# Reshaping a minibinder against a Bacteroidaceae HU protein

The surface this binder covers is broad and largely hydrophobic. It runs from the target's N-terminal helices across the face of a β-sheet to a helix near the C-terminus, with charged side chains along its rim. The target is an HU family DNA-binding protein from Bacteroidaceae, and the binder is a three-helix miniprotein of 63 residues.

Target sequence: MNGEEFLSLLSEKTKCDGKETARMVSCLTEMIIGGLQDGKSVSLHGLGTFEVRKKLERIVVNPSTGKRTLFPPKLVVGFRPSVSLKEKVGVVSDKK

Starting binder: SSSELKKLAKKTIEAAEEGDREKAIKYFSEFIKELEKEEMVEIIIYLTGYLFGEISLQLLLNN

Predicted structure:
Amino acid sequence: MNGEEFLSLLSEKTKCDGKETARMVSCLTEMIIGGLQDGKSVSLHGLGTFEVRKKLERIVVNPSTGKRTLFPPKLVVGFRPSVSLKEKVGVVSDKK
Amino acid sequence: SSSELKKLAKKTIEAAEEGDREKAIKYFSEFIKELEKEEMVEIIIYLTGYLFGEISLQLLLNN
Repeated sequence: MNGEEFLSLLSEKTKCDGKETARMVSCLTEMIIGGLQDGKSVSLHGLGTFEVRKKLERIVVNPSTGKRTLFPPKLVVGFRPSVSLKEKVGVVSDKK
Repeated sequence: SSSELKKLAKKTIEAAEEGDREKAIKYFSEFIKELEKEEMVEIIIYLTGYLFGEISLQLLLNN
């Protein structure tokens, strides 16, 4: 499901205005990213915890030439689902 | 109710626009609780995936 399809589904199911639901999700995305960039974890009730993980700098040596390539550190997002969310996923799977 | 969902969405947006991260999280958490009350489980699951994807993309673009 792409973002446009999701936002349409959210608006349809909640009967909220499409522009408002899109704005709300956009605001939340920016807010969560801001918290992560400040070095904080962001926990949302019923969903889980978003956290940033730092992939460490790596040096790879070319065995043929001896050349060293530096892969700089970067940020990645991690997500730990709540118990409540894991249970919800199980319920949806069972409704086939 | 959809009326409560609309109200919570507006409060979340207003708090975020004021820069009040904690208040925005509080109202959004109430929005999630209302989705649970209305038994909109599929929406909660899709919302989670959408947020994770968007956050991952934005962090990638900023590295």

All structures and binding outcomes here are computed predictions, not measurements. Each step makes one or two substitutions in the current lead, which is initially the starting binder, and compares the variant with it.

## 1. Serine 29 to aspartate and threonine 48 to alanine

With serine 29 changed to aspartate and threonine 48 to alanine, predicted affinity stays about level with the current lead. In binder helix 2, Ser29 only grazes target Leu44 and His45, whereas Asp29 hydrogen-bonds to both the backbone and side chain of His45. In helix 3, Thr48 rests against target Leu47, Phe79 and Leu85, and the smaller alanine keeps only Phe79. A polar gain may offset lost packing, or both changes may matter little. Neither is kept.

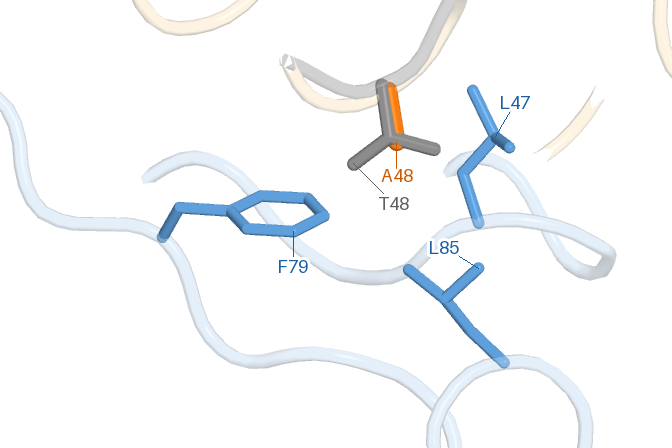
Threonine 48 to alanine beside target Leu47, Phe79 and Leu85, with the old side chain gray, the new one orange and target residues blue. Here and below, any dashes link polar atoms that lie close in one sampled model; the text counts only contacts that most of the models share.

## 2. Serine 2 to methionine and asparagine 63 to aspartate

Once serine 2 becomes methionine and asparagine 63 becomes aspartate, the modelled interaction is essentially preserved. Binder Met2 adds target Thr14 to serine's contact with Lys15. At the binder's other end, Asp63 loses asparagine's hydrogen bond to the target Leu75 backbone and most of its contact with Lys74. The chain ends seem tolerant, and the lead stays as it is.

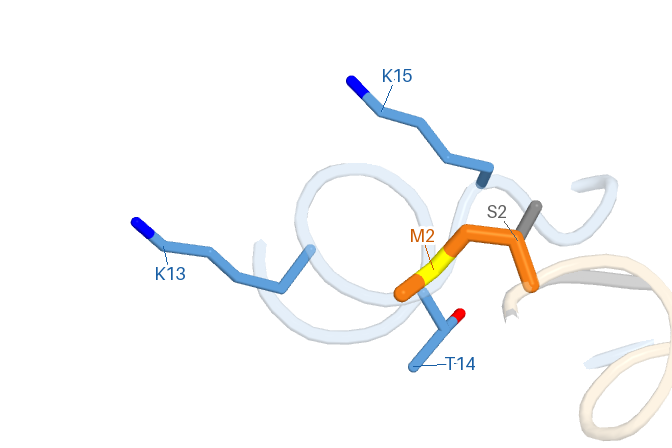
Serine 2 to methionine, with target Lys13, Thr14 and Lys15.

## 3. Isoleucine 25 to leucine and glutamate 42 to tyrosine

In predicted binding, the variant with isoleucine 25 to leucine and glutamate 42 to tyrosine is about unchanged. Binder position 25 keeps target Leu44 and trades Met31 for Val42, one hydrophobic partner for another. Binder Glu42 has no lasting contact, and tyrosine merely brushes target Lys13 and Val92, so its ring probably buries little surface. The pair is set aside.

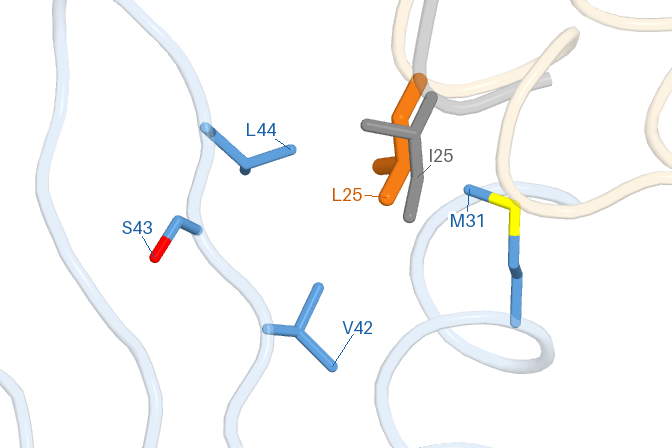
Isoleucine 25 to leucine, with target Met31, Val42, Ser43 and Leu44.

## 4. Lysine 6 to valine and isoleucine 55 to phenylalanine

Lysine 6 to valine with isoleucine 55 to phenylalanine is a predicted setback. Binder Val6 still meets target Cys16 but loses lysine's packing and backbone hydrogen bond with Lys15. Binder Ile55 sits among target Ile32, Ile33, Phe50 and Val77, and phenylalanine reaches Thr29 and Leu36 as well. More neighbors need not mean a better fit: the ring may crowd the pocket, or the loss at position 6 may be responsible. Both substitutions are dropped.

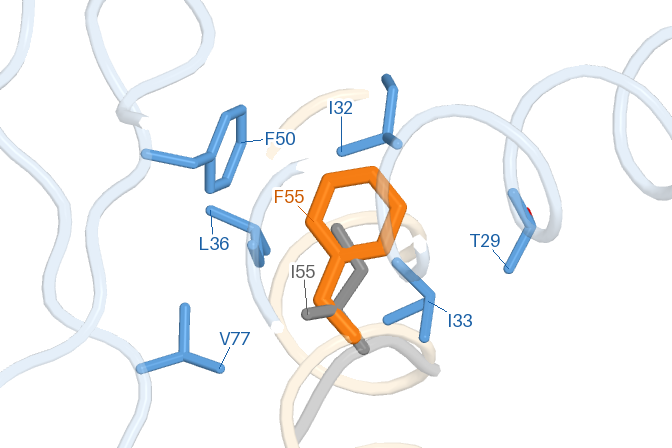
Isoleucine 55 to phenylalanine among target Thr29, Ile32, Ile33, Leu36, Phe50 and Val77.

## 5. Leucine 35 to asparagine

Leucine 35 to asparagine brings a steep decline in predicted affinity. Binder Leu35 hardly reaches target Thr14, yet the variant cannot be placed reliably on the target. So faint a contact does not explain the loss. Leucine may instead support the binder's own helical bundle, a role that asparagine, polar and a poor helix former, would fill badly. Leu35 stays.

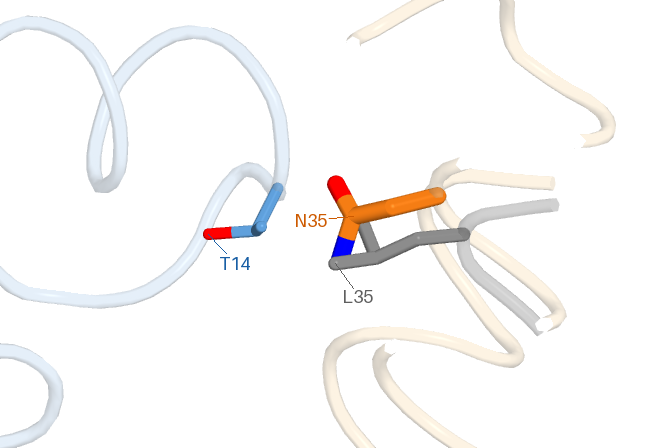
Leucine 35 to asparagine, with target Thr14.

## 6. Leucine 5 to methionine and glutamate 36 to alanine

After leucine 5 is changed to methionine and glutamate 36 to alanine, the computed interaction holds at about the lead's level. Binder Met5 lies against target Thr14 just as leucine does. Binder Ala36 gives up the salt bridge to target Lys88, which suggests that this charge pair is dispensable, as salt bridges near solvent often are. Neither substitution is adopted.

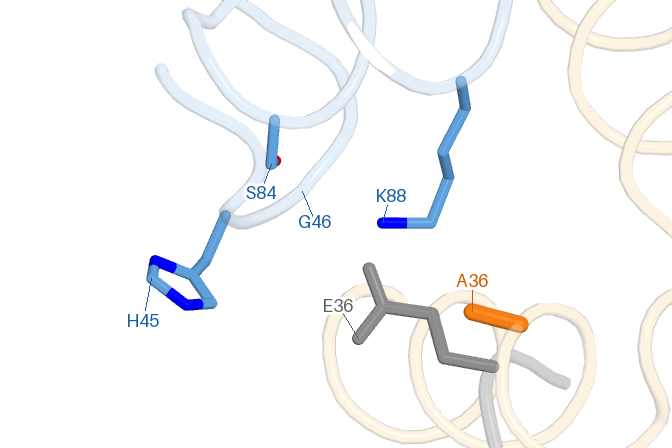
Glutamate 36 to alanine, with target His45, Gly46, Ser84 and Lys88.

## 7. Glutamine 58 to asparagine

The glutamine 58 to asparagine variant is expected to bind much like the current lead. Near the end of binder helix 3, either amide side chain rests on target Ile33, so shortening it by one carbon appears to cost little. The lead retains Gln58.

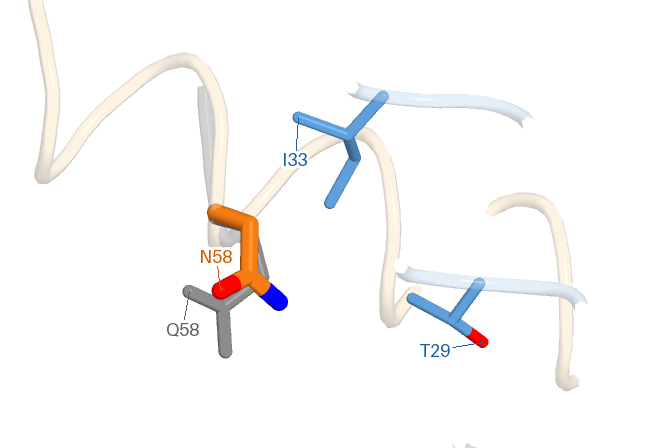
Glutamine 58 to asparagine, with target Thr29 and Ile33.

## 8. Alanine 16 to tyrosine and lysine 33 to histidine

Alanine 16 to tyrosine with lysine 33 to histidine is predicted to be a wash. Binder Tyr16 keeps alanine's contact with target Cys27, extends to Met31 and hydrogen-bonds to Glu30. Binder His33, however, loses lysine's contact with target His45, and packing against target Leu28 and Leu85 thins elsewhere. Gains and losses may cancel, and the pair is not carried forward.

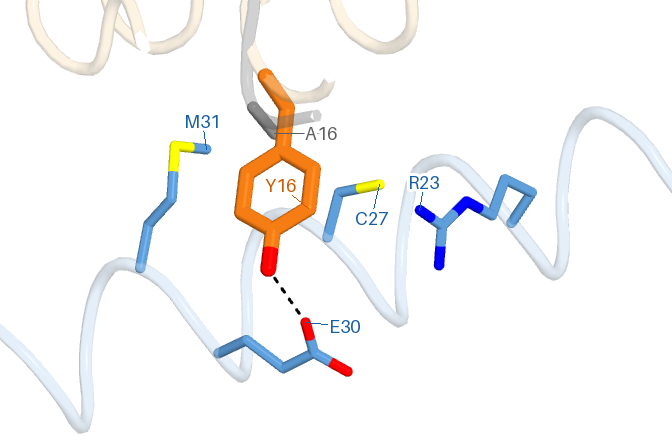
Alanine 16 to tyrosine, with target Arg23, Cys27, Glu30 and Met31.

## 9. Phenylalanine 52 to tyrosine

For phenylalanine 52 to tyrosine, computed affinity shows no real departure from the lead. Both rings lie on the target's sheet, against Phe50, Val77 and Phe79. The ring seems to supply what this hydrophobic patch needs, while the added hydroxyl finds no hydrogen-bond partner on the target. Phe52 remains in the binder.

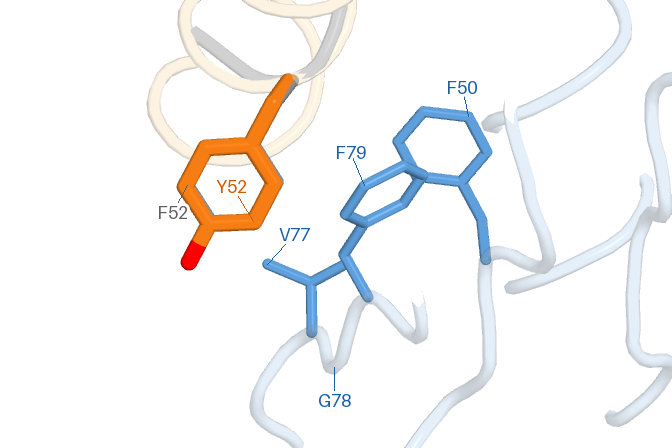
Phenylalanine 52 to tyrosine, with target Phe50, Val77, Gly78 and Phe79.

## 10. Glutamate 36 to glycine and tyrosine 50 to alanine

Once glutamate 36 becomes glycine and tyrosine 50 becomes alanine, the predicted interaction is undermined. Binder Tyr50 covers target Gly3, Phe6 and Val25, and binder Glu36 pairs with target Lys88. Neither replacement holds a contact, and the binder shifts on the target. Since step 6 tolerates losing the salt bridge, the missing ring is a plausible cause, although glycine could also loosen helix 2. The variant is discarded.

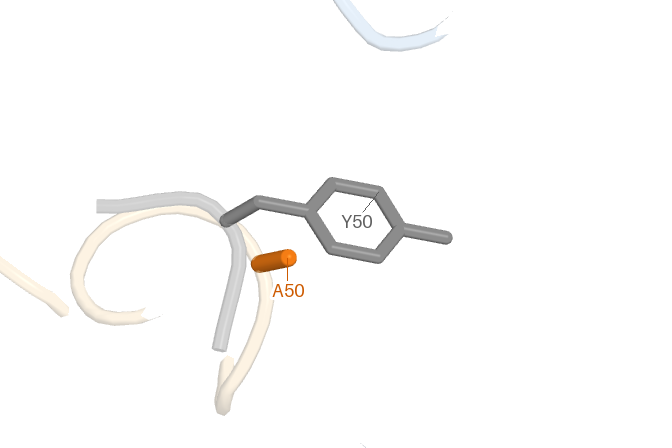
Tyrosine 50 to alanine, with the old binder laid onto the new pose and no target residue near enough to draw.

## 11. Leucine 47 to methionine

Modelled binding of the leucine 47 to methionine variant is practically unchanged. The flexible methionine keeps leucine's contact with target Phe6 and reaches Leu10 too, while binder Lys6 loses its hydrogen bond to the target Lys15 backbone. Either hydrophobic side chain appears to suit the target's first helix, and the lead keeps leucine.

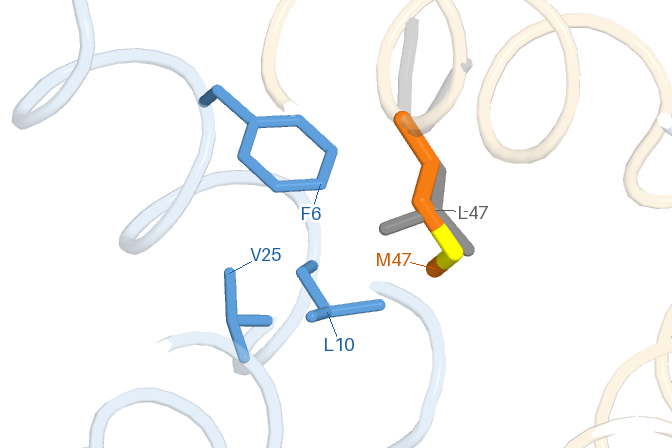
Binder leucine 47 to methionine, with target Phe6, Leu10 and Val25.

## 12. Phenylalanine 31 to tryptophan

Phenylalanine 31 to tryptophan is likely a wash, by prediction. The larger ring in binder helix 2 stays on target Met24 and adds Leu10. Elsewhere, binder Thr12 parts from target Leu28 and binder Tyr46 from target Leu9, so fitting the extra bulk may simply redistribute packing. The substitution is not retained.

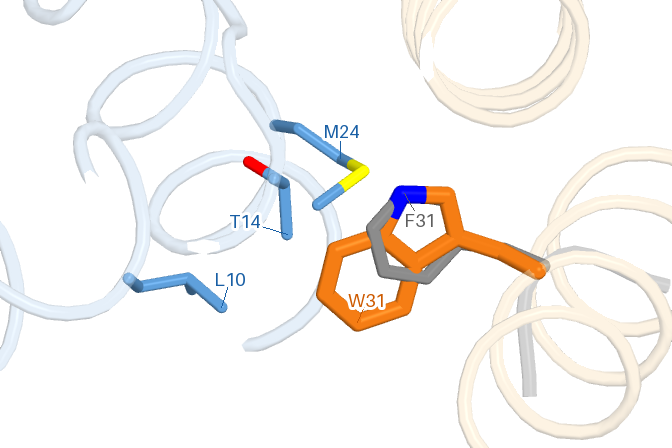
Phenylalanine 31 to tryptophan, with target Leu10, Thr14 and Met24.

## 13. Isoleucine 13 to phenylalanine and serine 56 to alanine

Isoleucine 13 to phenylalanine with serine 56 to alanine leaves predicted affinity near that of the lead. Binder Phe13 adds target Cys27 to the existing contacts with Glu20, Arg23 and Met24, but binder Arg21 loses its salt bridge to target Asp38. Position 56 only skims target Val77 in either form. The added packing seems to offer no net benefit, and the starting binder remains the lead.

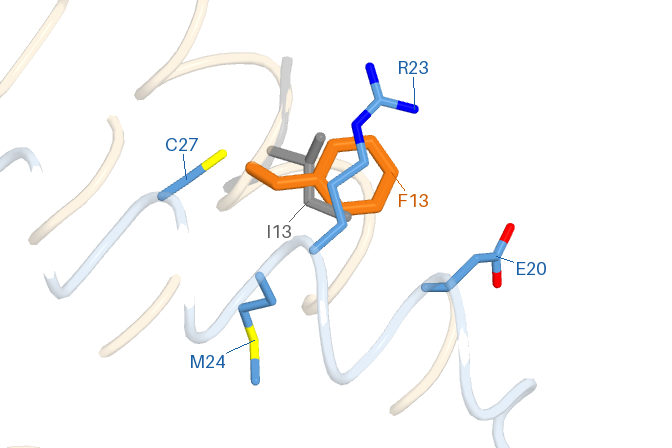
Isoleucine 13 to phenylalanine, with target Glu20, Arg23, Met24 and Cys27.

## 14. Glutamate 36 to valine and leucine 51 to glutamine

With glutamate 36 changed to valine and leucine 51 to glutamine, the modelled interaction is severely weakened. No dependable bound arrangement emerges. In the lead, binder Leu51 lightly touches target Val25, Leu28, Thr29, Leu44, Leu47 and Phe50, a mostly nonpolar enclosure where burying an amide is probably costly. Valine also removes the charge that pairs with target Lys88 and suits helices less well, so it may contribute. Both are rejected.

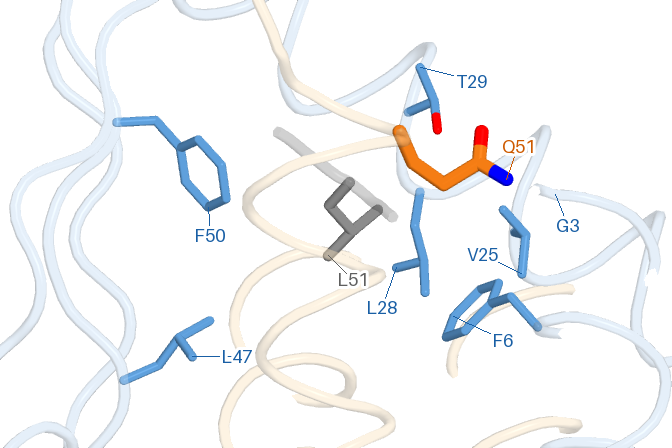
Leucine 51 to glutamine, with target residues including Val25, Leu28, Leu47 and Phe50.

## 15. Phenylalanine 31 to arginine and leucine 51 to alanine

Predicted binding of the variant with phenylalanine 31 to arginine and leucine 51 to alanine is greatly impaired. Again the binder's placement is uncertain. Arginine puts a charge where a ring meets target Met24, and alanine probably leaves a cavity in the enclosure around position 51. Both variants that replace binder Leu51 fare badly, which points to that residue, though neither tests it alone. The lead is unaltered.

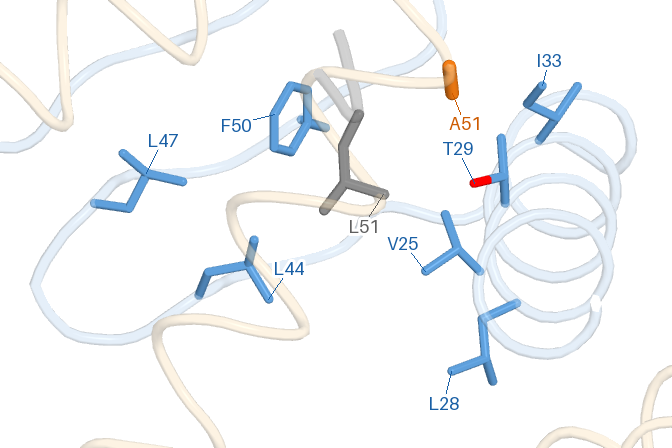
Leucine 51 to alanine, with target residues including Val25, Leu28, Leu44, Leu47 and Phe50.

## 16. Tyrosine 46 to glutamate

Tyrosine 46 to glutamate is a predicted improvement. In binder helix 3, Tyr46 lies against target Met1, Phe6 and Leu9, and glutamate keeps Met1 and Phe6. Binder Ile32 now meets target His45 and binder Leu47 meets the target's own Leu47, while binder Lys6 loses its hydrogen bond and Thr12 its contact with target Leu28.

These exchanges do not clearly explain the gain, and no new salt bridge appears. Perhaps a slimmer, more soluble side chain lets the helix settle better. The Glu46 variant becomes the current lead.

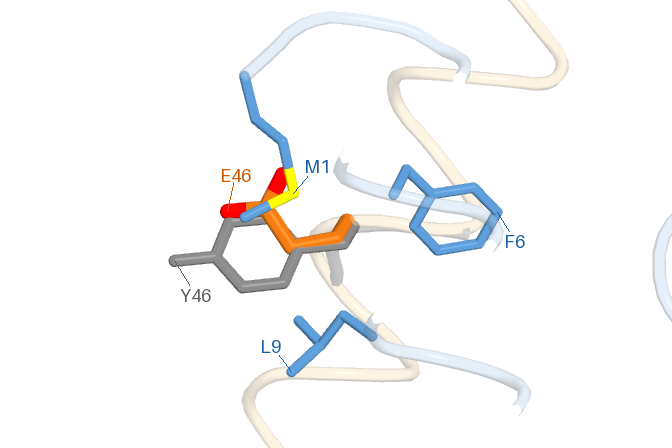
Tyrosine 46 to glutamate, with target Met1, Phe6 and Leu9.

## 17. Methionine 40 to proline and asparagine 62 to glutamate

Methionine 40 to proline with asparagine 62 to glutamate lowers computed affinity relative to the new lead. In the loop before binder helix 3, proline loses methionine's packing against target Lys13, which forms a salt bridge with binder Glu39 instead. Binder Glu62 turns a glancing contact with target Gln37 into a hydrogen bond. Lost contacts, including others with target Leu10, Ser84 and Leu85, may outweigh these polar gains, possibly because proline constrains the loop. Neither substitution is kept.

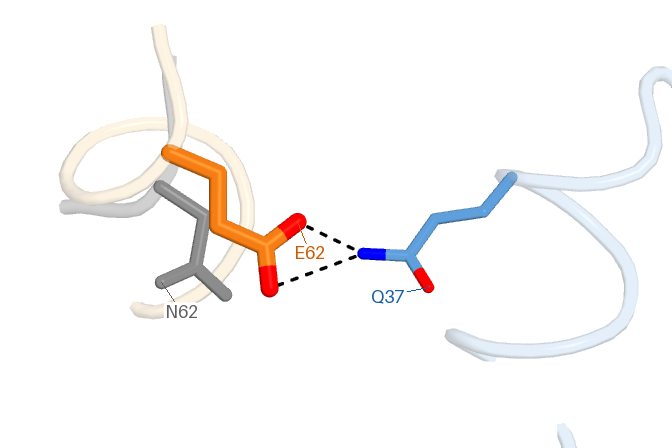
Asparagine 62 to glutamate, with target Gln37.

## 18. Lysine 33 to leucine

Once lysine 33 becomes leucine, the predicted interaction is much the same as in the lead. Leucine lets go of target His45, and neighboring binder Ile32 moves from target His45 to Gly46. Histidine at position 33 loses the same contact in step 8 without an overall penalty, so it probably contributes little. The lead keeps Lys33.

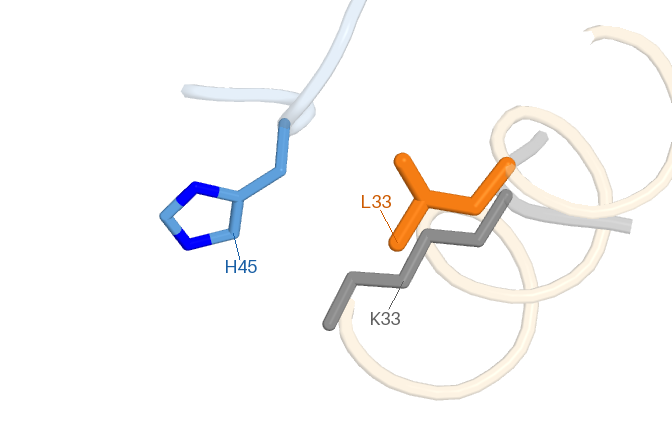
Lysine 33 to leucine, with target His45.

## 19. Leucine 5 to phenylalanine and threonine 48 to alanine

In modelled binding, the variant with leucine 5 to phenylalanine and threonine 48 to alanine is improved. Binder Phe5 offers a broader face to the same target residue, Thr14. Binder Ala48 keeps target Phe79 but releases Leu47 and Leu85, while binder Ile45 gains contact with target Lys88.

A small residue might let helix 3 sit closer, but Ala48 brings no net gain alongside Asp29 in step 1. The benefit could therefore come from Phe5, from the pair or from the changed background. Both substitutions join the lead.

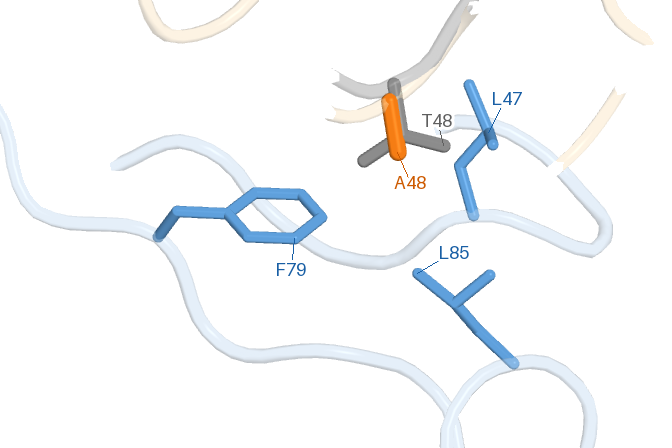
Threonine 48 to alanine, with target Leu47, Phe79 and Leu85.

## The resulting design

The best design overall carries leucine 5 to phenylalanine, tyrosine 46 to glutamate and threonine 48 to alanine. It is predicted to bind far better than the starting binder, with a confidently modelled interface.

Final binder: SSSEFKKLAKKTIEAAEEGDREKAIKYFSEFIKELEKEEMVEIIIELAGYLFGEISLQLLLNN

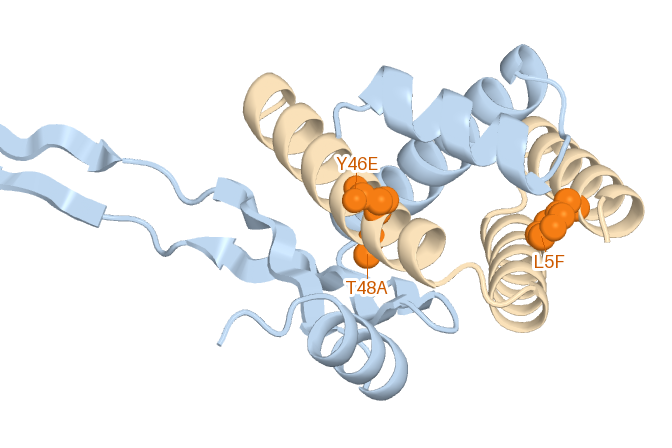
The final complex, with the target pale blue, the binder pale orange and side chains that differ from the start as orange spheres.

## What this target wants from a binder

The predictions favor a hydrophobic center built on binder helix 3. Binder Leu47 and Tyr50 cover target Phe6, binder Leu51 meets target Leu28 and Phe50, and binder Phe52 and Ile55 lie against the sheet. From helix 2, Phe28 and Phe31 cover target Met24. Similar side chains are tolerated in several places: leucine or methionine at binder position 47, phenylalanine or tyrosine at 52, and phenylalanine or tryptophan at 31.

Around this center, the predictions favor glutamate over tyrosine at binder position 46, and phenylalanine at 5 together with alanine at 48. Binder Glu17, Arg21 and Glu36 complement target Arg23, Asp38 and Lys88, although the latter two salt bridges appear expendable.

The changes to avoid are asparagine at binder position 35 and, on the less certain evidence of paired substitutions, a polar or tiny residue at 51, arginine at 31, alanine at 50, glycine or valine at 36, proline at 40 with glutamate at 62, and valine at 6 with phenylalanine at 55. Extra contacts and hydrogen bonds do not reliably raise predicted affinity, and the favored designs all keep the central hydrophobic side chains in place.